Student: The target is a Knr4/Smi1-like domain-containing protein from Corynebacterium: MSEPNDDHLGEIVPCRFTEADFETGLACMPGWVPAEYRNFLEQHGVVHIAGVDWLSPASAPNSPFSVESGYEQLTQSAEMFGEDPDRWFPVAIFDLDEFALYHLKDDGSTEFGHFHFEDLEYVEGPFPTMTDWMRTYTEEI

The starting binder is: STAQILFIAFTIALYLRVRWHRIQRKRKKLGGAAGSLSEEDEKREAELEEAIAKRQKEPQEIYKKYIAELNQ

Folding the sequences together gives this model.
């Protein structure tokens, strides 16, 4: 593990995105994604650490860290493995086919987890929300 | 800000667990035979397990400080 103040932290985007950032950067986001996601971005911003890339609404559209680019990557993975890309939405990228993501179930409810499309299974999850997933890293100590 | 510090700490913990899961996925693809991992991968797994255990306490301590500051 690298120290927090090392260049290993990669890129830290300010936690104060503008309304324009959300309007343009999240334009591709389907309406079923829970409102907690935007609240999360407003509260935390994003950070890039090697092998964990939180997607950013403030990144240029052609940046590999933009929400639009990450969603395009997820779409390719879902299609390759027989999933409907309109039912999935990524918030972070771990590898080519591996994401932290929301999933829209057939009954209209959503779930969240760390998912790998090659295996078509959750590495962690599913959880009811992203907040529930994050709590598994901070509780029980 | 304190919120950013907590998020960075969470992201570091996530990075460690993602790396640990990657080793478990490699083990699963080799058919579950523990003796199939290289010596380097076994060492890396042990280092990650130790780092994960240490990092589980850090987010809680930082969170406690953040809540204390907000209640001032």
């Amino acid at each position: 593990m690298s120290e927090p103040n090392d260049d290993h932290l990669g890129e830290i985007v300010p936690c104060r995105f503008t309304e324009a950032d959300f309007e343009t950067g999240l334009a591709c986001m389907p309406g079923w994604v829970p409102a907690e996601y935007r609240n999360f971005l407003e509260q935390h911003g994003v950070v890039h650490i090697a092998g964990v890339d939180w997607l950013s609404p403030a990144s240029a559209p052609n940046s590999p860290f933009s929400v639009e680019s990450g969603y395009e990557q997820l779409t390719q993975s879902a299609e390759m493995f027989g999933e409907d890309p309109d039912r999935w939405f990524p918030v972070a990228i771990f590898d080519l086919d591996e994401f932290a993501l929301y999933h829209l179930k057939d009954d209209g409810s959503t779930e969240f987890g760390h998912f790998h499309f090659e295996d078509l299974e959750y590495v962690e999850g599913p959880f009811p929300t992203m907040t529930d997933w994050m709590r598994t890293y901070t509780e029980e100590i | 800000s304190t919120a950013q510090i907590l998020f960075i700490a969470f992201t570091i913990a996530l990075y460690l667990r993602v790396r640990w899961h990657r080793i478990q996925r490699k083990r699963k693809k080799l058919g579950g035979a523990a003796g199939s991992l290289s010596e380097e991968d076994e060492k890396r797994e042990a280092e990650l397990e130790e780092a994960i255990a240490k990092r589980q306490k850090e987010p809680q301590e930082i969170y406690k400080k953040y809540i204390a500051e907000l209640n001032q």

Every structure and binding effect discussed here is a computational prediction rather than a measurement.

The first variant carries L14->F and R25->K. Binder L14 packs on target V52, F94, W133 and Y137, while binder R25 touches H116 and forms salt bridges with E118 and D119. Do these mutations favour binding?

Tutor: They strongly disfavour predicted binding, and no reliable pose emerges. Phenylalanine may crowd the hydrophobic site, or lysine may bridge less well. The starting design remains our template, the best so far.

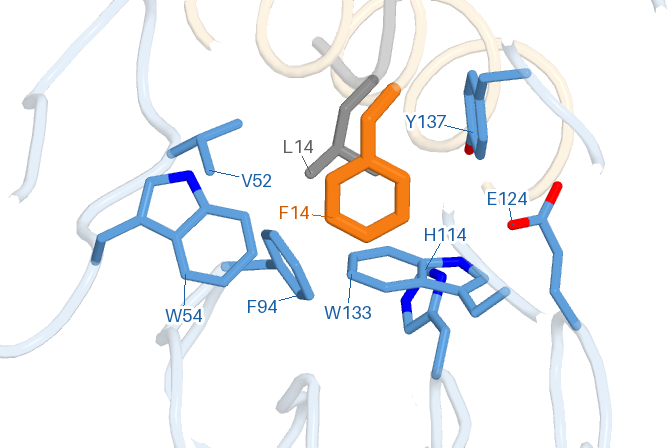
L14->F near target V52, F94, W133 and Y137, with the old side chain gray, the new one orange and target residues blue. The close-ups each come from a single predicted structure, whose polar contacts are dashed; the description keeps to bonds found in a majority of the models.

Student: V18 rests on target F94. Is V18->W a gain-of-affinity mutation?

Tutor: No, predicted affinity falls sharply, again without a trustworthy pose. The large indole probably does not fit.

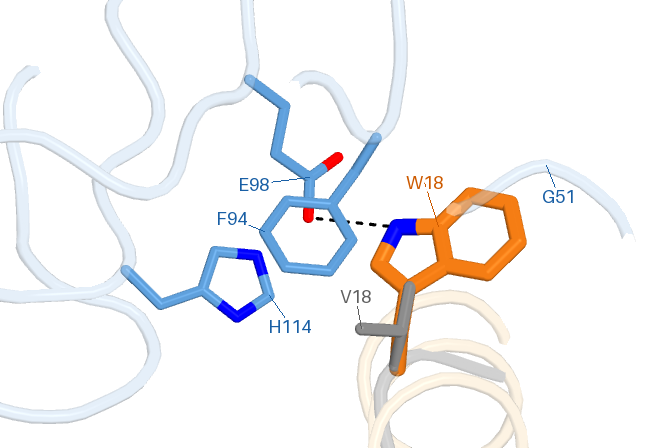
V18->W near target F94, E98 and H114.

Student: Y15 packs on target I49, A50 and V52. Does Y15->S improve binding over the template?

Tutor: Yes, modelled binding improves, and this becomes the template. Serine hydrogen-bonds to the backbone of target A50, and the pose shifts. Losing the ring may let the helix settle more comfortably.

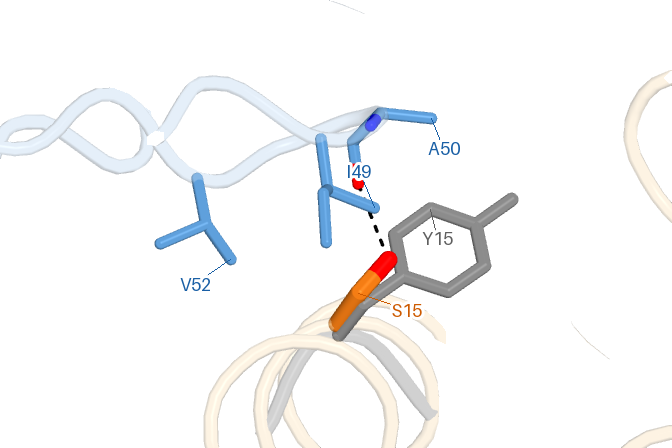
Y15->S near target I49, A50 and V52.

Student: Is V18->T with R25->M predicted to be an improvement? V18 touches target F94, and R25 meets H116, E118 and D119.

Tutor: No, a step backward. T18 touches target F94 and H114 in a shifted pose, but M25 only grazes D119. Either the lost salt bridges or a hydroxyl beside a hydrophobic ring could be responsible.

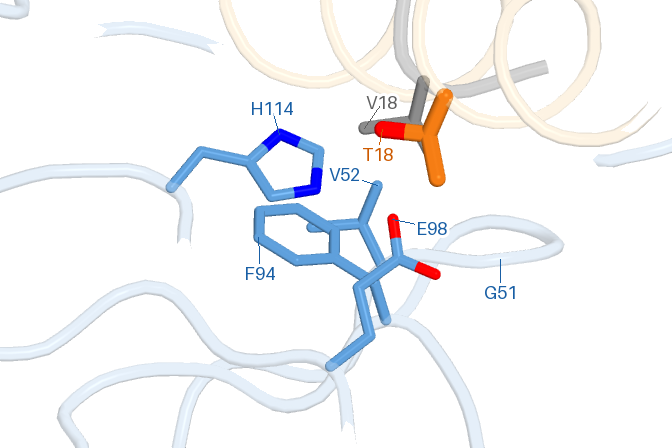
V18->T near target F94 and H114.

Student: In the template, R17 forms a salt bridge with target E124 and lies against Y137. How does R17->I affect binding?

Tutor: It heavily disfavours predicted binding, leaving the pose uncertain. Isoleucine has neither the charge nor the reach to pair with E124, which likely matters.

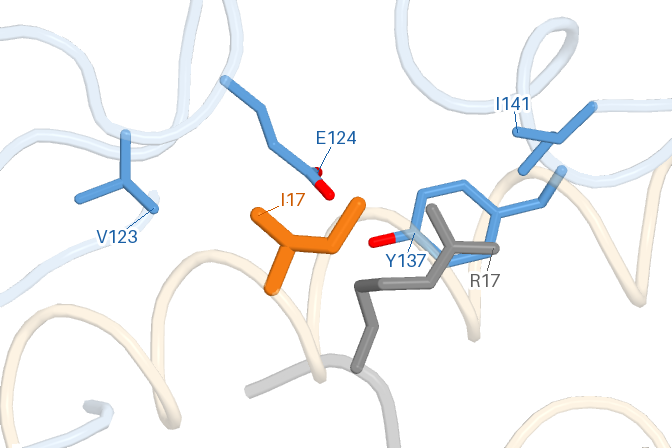
R17->I, laid onto the template's pose, near target E124 and Y137.

Student: V18 contacts target F94, and K29 now only brushes E118 and D119. Do V18->Q and K29->R raise affinity?

Tutor: No, computed affinity drops. Q18 still touches F94, and R29 gains salt bridges to both acids. A polar amide against F94 may cost more than those bridges return, though the two effects are not separated.

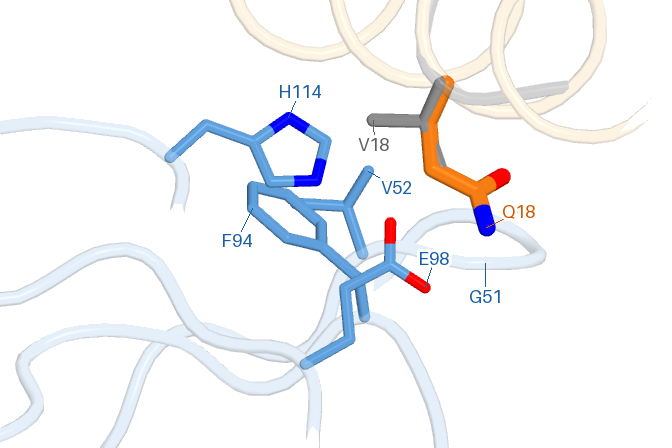
V18->Q near target F94, E98 and H114.

Student: L14 sits among target V52, F94, W133 and Y137. R22 bonds to the backbone of target F94 and pairs with D95. Does L14->Q with R22->L bind better than the template?

Tutor: No, predicted binding declines steeply. Q14 keeps only W133 and Y137, and L22 has no lasting contact. Both look like mismatches: a polar group on a greasy patch, and a greasy group beside an acid.

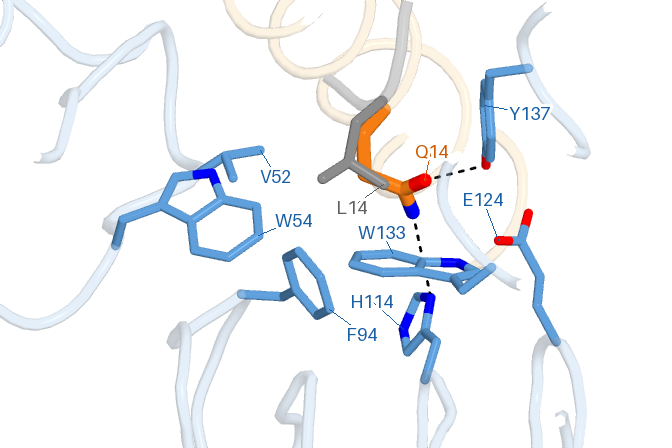
L14->Q near target V52, F94, W133 and Y137.

Student: A13 touches target Y137, while E61, on the binder's second helix, has no stable target contact. Is A13->V with E61->A expected to beat the template?

Tutor: Yes, an improvement, and both mutations carry forward. V13 stays on Y137, and A61 makes no steady contact. The pose shifts, with binder Y63 packing on target T138 and binder Y66 hydrogen-bonding to target Q43. Valine may cover Y137 better, but either mutation could contribute.

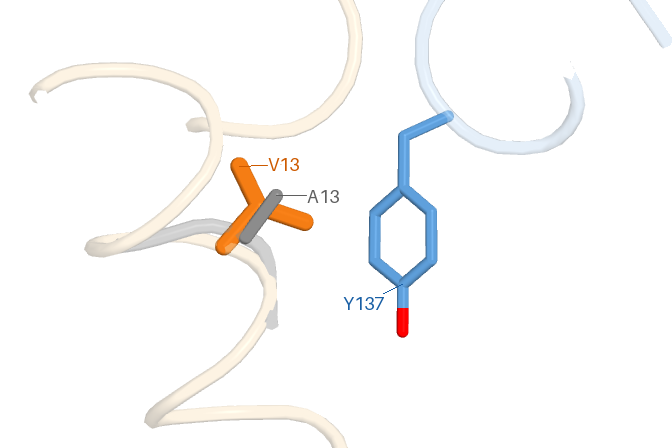
A13->V beside target Y137.

Student: E42 has no steady contact with the target. Does E42->Q favour or disfavour binding?

Tutor: Neither, by the prediction, so the template stays. Q42 also makes no lasting contact, which may explain the indifference, although binder K64 gains a salt bridge with target E140.

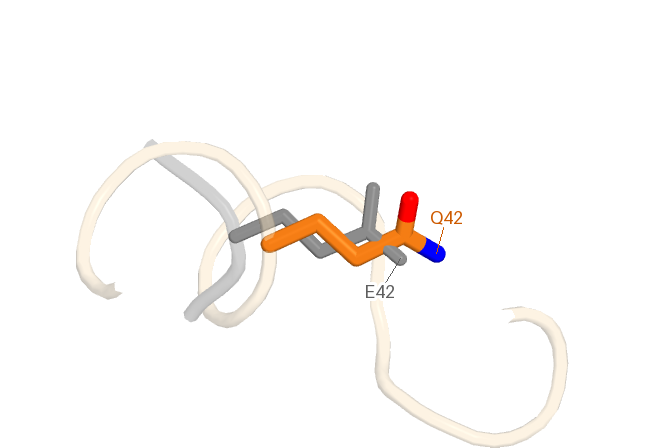
E42->Q, with no target residue close enough to show.

Student: A3 skims target Q43 and H44, and S15 bonds to the A50 backbone. Do A3->T and S15->Y give a gain in affinity?

Tutor: No, a large predicted loss. T3 packs on Q43 and H44, and Y15 on I49, A50 and V52, but binder Q60, Y63 and Y66 lose contacts with target T138 and Q43. The added bulk may unseat the second helix.

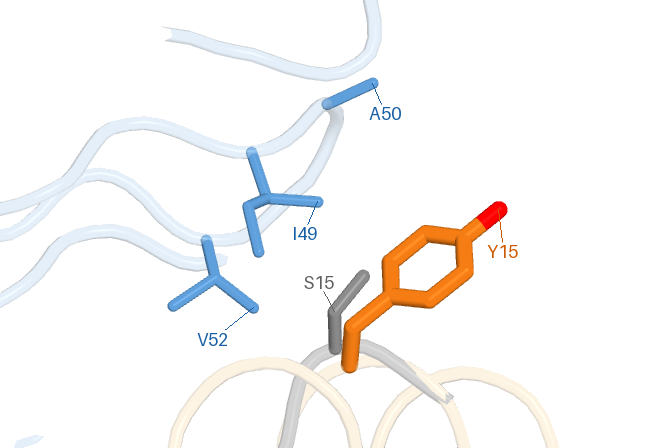
S15->Y near target I49, A50 and V52.

Student: V13 packs on target Y137, and S15 bonds to A50. Does V13->A with S15->Y improve on the template's binding?

Tutor: No, modelled binding is much weaker. A13 hardly reaches Y137, Y15 packs on A50 and V52, and binder Y66 loses target Q43. Thinner packing and the lost serine bond could both count.

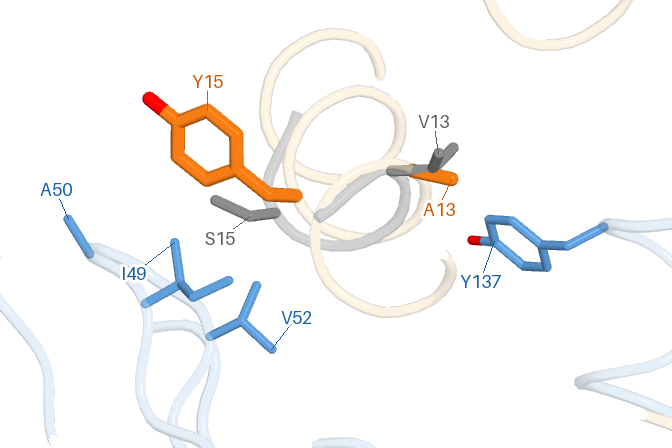
S15->Y and V13->A near target A50, V52 and Y137.

Student: L14 contacts target V52, F94, W133 and Y137, and K29 pairs with D119. Is L14->R with K29->M predicted to be an improvement?

Tutor: No, a long step backward. In a shifted pose, R14 bridges to target E124 and keeps only W133 of its old partners, while M29 scarcely touches D119. The new salt bridge apparently cannot make up for the lost packing and ion pairs.

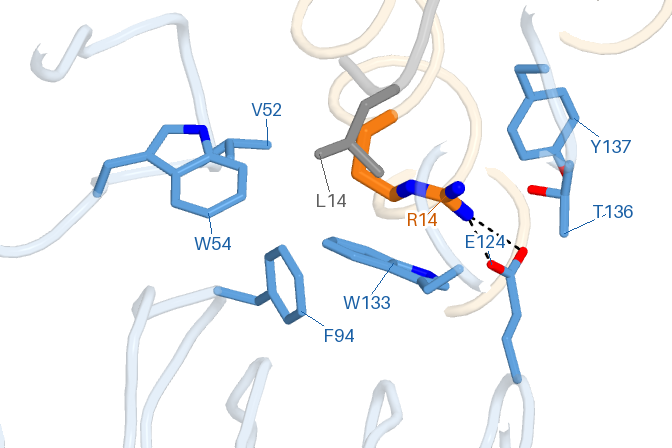
L14->R near target F94, E124 and W133.

Student: F10 packs on target W54, W133, M134 and Y137, and binder I12 brushes target L9 and I49. What do F10->D and I12->P do to binding?

Tutor: They greatly disfavour it in the model. D10 only grazes target T138, P12 packs on L9, and the pose moves, costing binder T11 its bond to W54. Aspartate likely suits this aromatic cluster poorly, and proline can distort a helix.

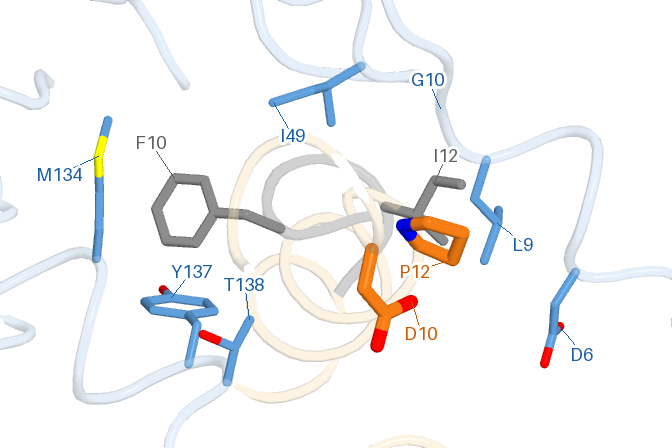
F10->D and I12->P near target L9, M134, Y137 and T138.

Student: S15 bonds to the backbone of target A50. Is S15->Y alone a gain-of-affinity mutation?

Tutor: No, it reduces predicted affinity. Tyrosine trades that bond for packing on A50 and V52, and binder Y66 again loses target Q43. The loss is smaller than when A3->T or V13->A accompanies it, suggesting each of those carries its own cost, at least alongside Y15.

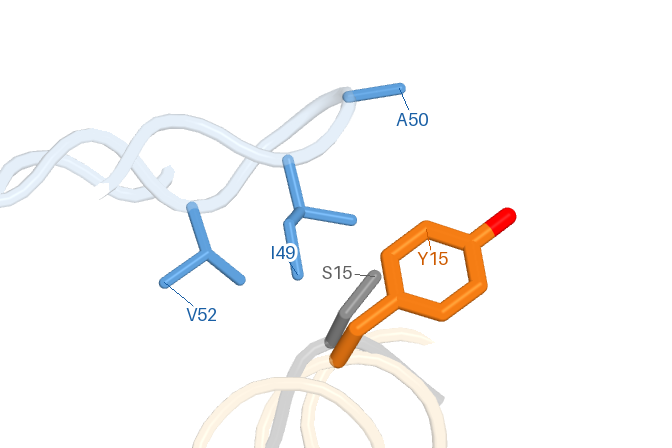
S15->Y near target A50 and V52.

Student: F7 packs on target F40, H44, V46, V47 and W54, while R17 meets E124 and Y137. Does F7->M with R17->I bind better than the template?

Tutor: No, computed binding declines sharply. The pose shifts, M7 loses both valines, and I17 keeps Y137 but loses E124. R17->I is already very costly alone in an earlier template, so methionine's share is unclear.

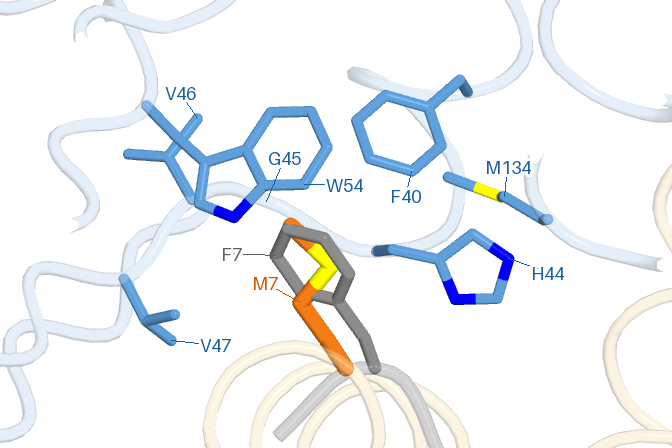
F7->M near target F40, H44, V46, V47 and W54.

Student: Neither I5 nor E50 touches the target steadily. Is I5->E with E50->V predicted to be an improvement?

Tutor: Yes, and this variant becomes the template. Neither new residue makes a stable target contact, so the contacts do not explain the gain.

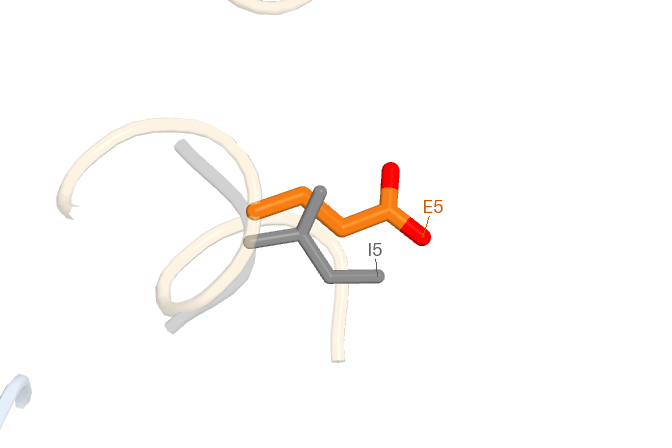
I5->E, with no target residue close enough to show.

Student: T11 packs on target V47, I49 and V52 and hydrogen-bonds to W54, and V13 rests on Y137. Do T11->M and V13->I favour binding?

Tutor: They disfavour predicted binding. M11 packs on all four partners but loses the hydrogen bond, and I13 stays on Y137. Binder Y63 and Y66 lose target T138 and Q43. The missing hydroxyl or the extra bulk could be the cause.

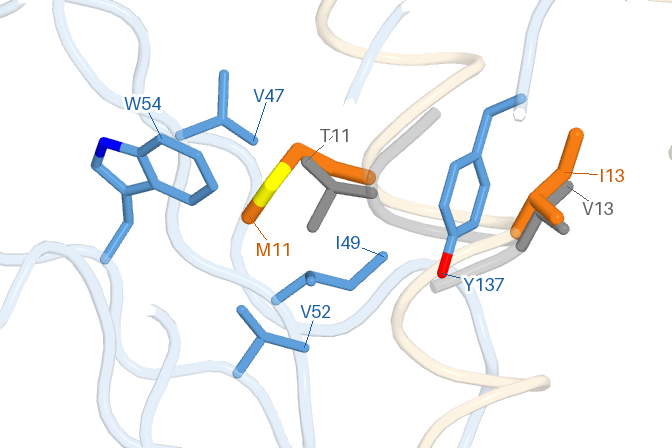
T11->M and V13->I near target V47, I49, V52, W54 and Y137.

Student: Which design is best overall?

Tutor: The template carrying I5->E, A13->V, Y15->S, E50->V and E61->A. It is predicted to bind far better than the start, with a confidently modelled interface: STAQELFIAFTIVLSLRVRWHRIQRKRKKLGGAAGSLSEEDEKREAELEVAIAKRQKEPQAIYKKYIAELNQ

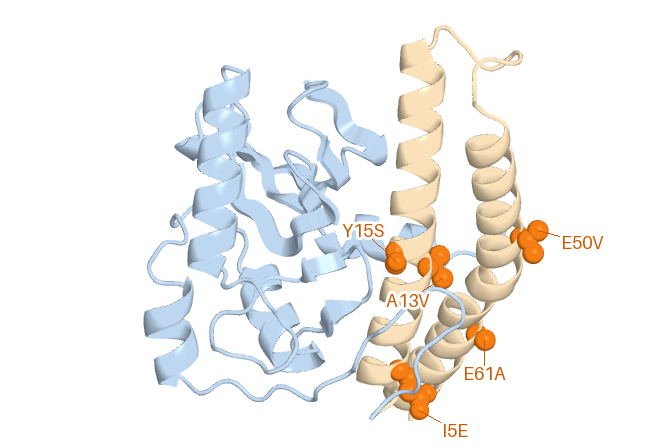
The final complex, with the target pale blue, the binder pale orange and side chains that differ from the start as orange spheres.

Student: What does this target want from a binder?

Tutor: The predictions favour a helix with a hydrophobic stretch followed by a basic one. Binder F7, F10 and L14 cover the target's nonpolar surface around F40, V52, W54, W133 and Y137. Modest side chains suit the neighbouring positions: valine at 13 on Y137, valine at 18 on F94, threonine at 11 bonding to W54, and serine at 15 bonding to the A50 backbone.

Positive charges meet the target's acids: R17 with E124, R22 with D95 and E98, R25 with E118 and D119, K28 with E121, and K29 with D119. On the binder's second helix, Q60 and Y63 add support at target T138, and Y66 at Q43.

The clearest things to avoid are large rings at 15 or 18 and isoleucine at 17. Evidence from paired mutations also argues against polar or charged residues at 10, 14 and 18, phenylalanine at 14, proline at 12, and removing the positive charges at 22, 25 or 29.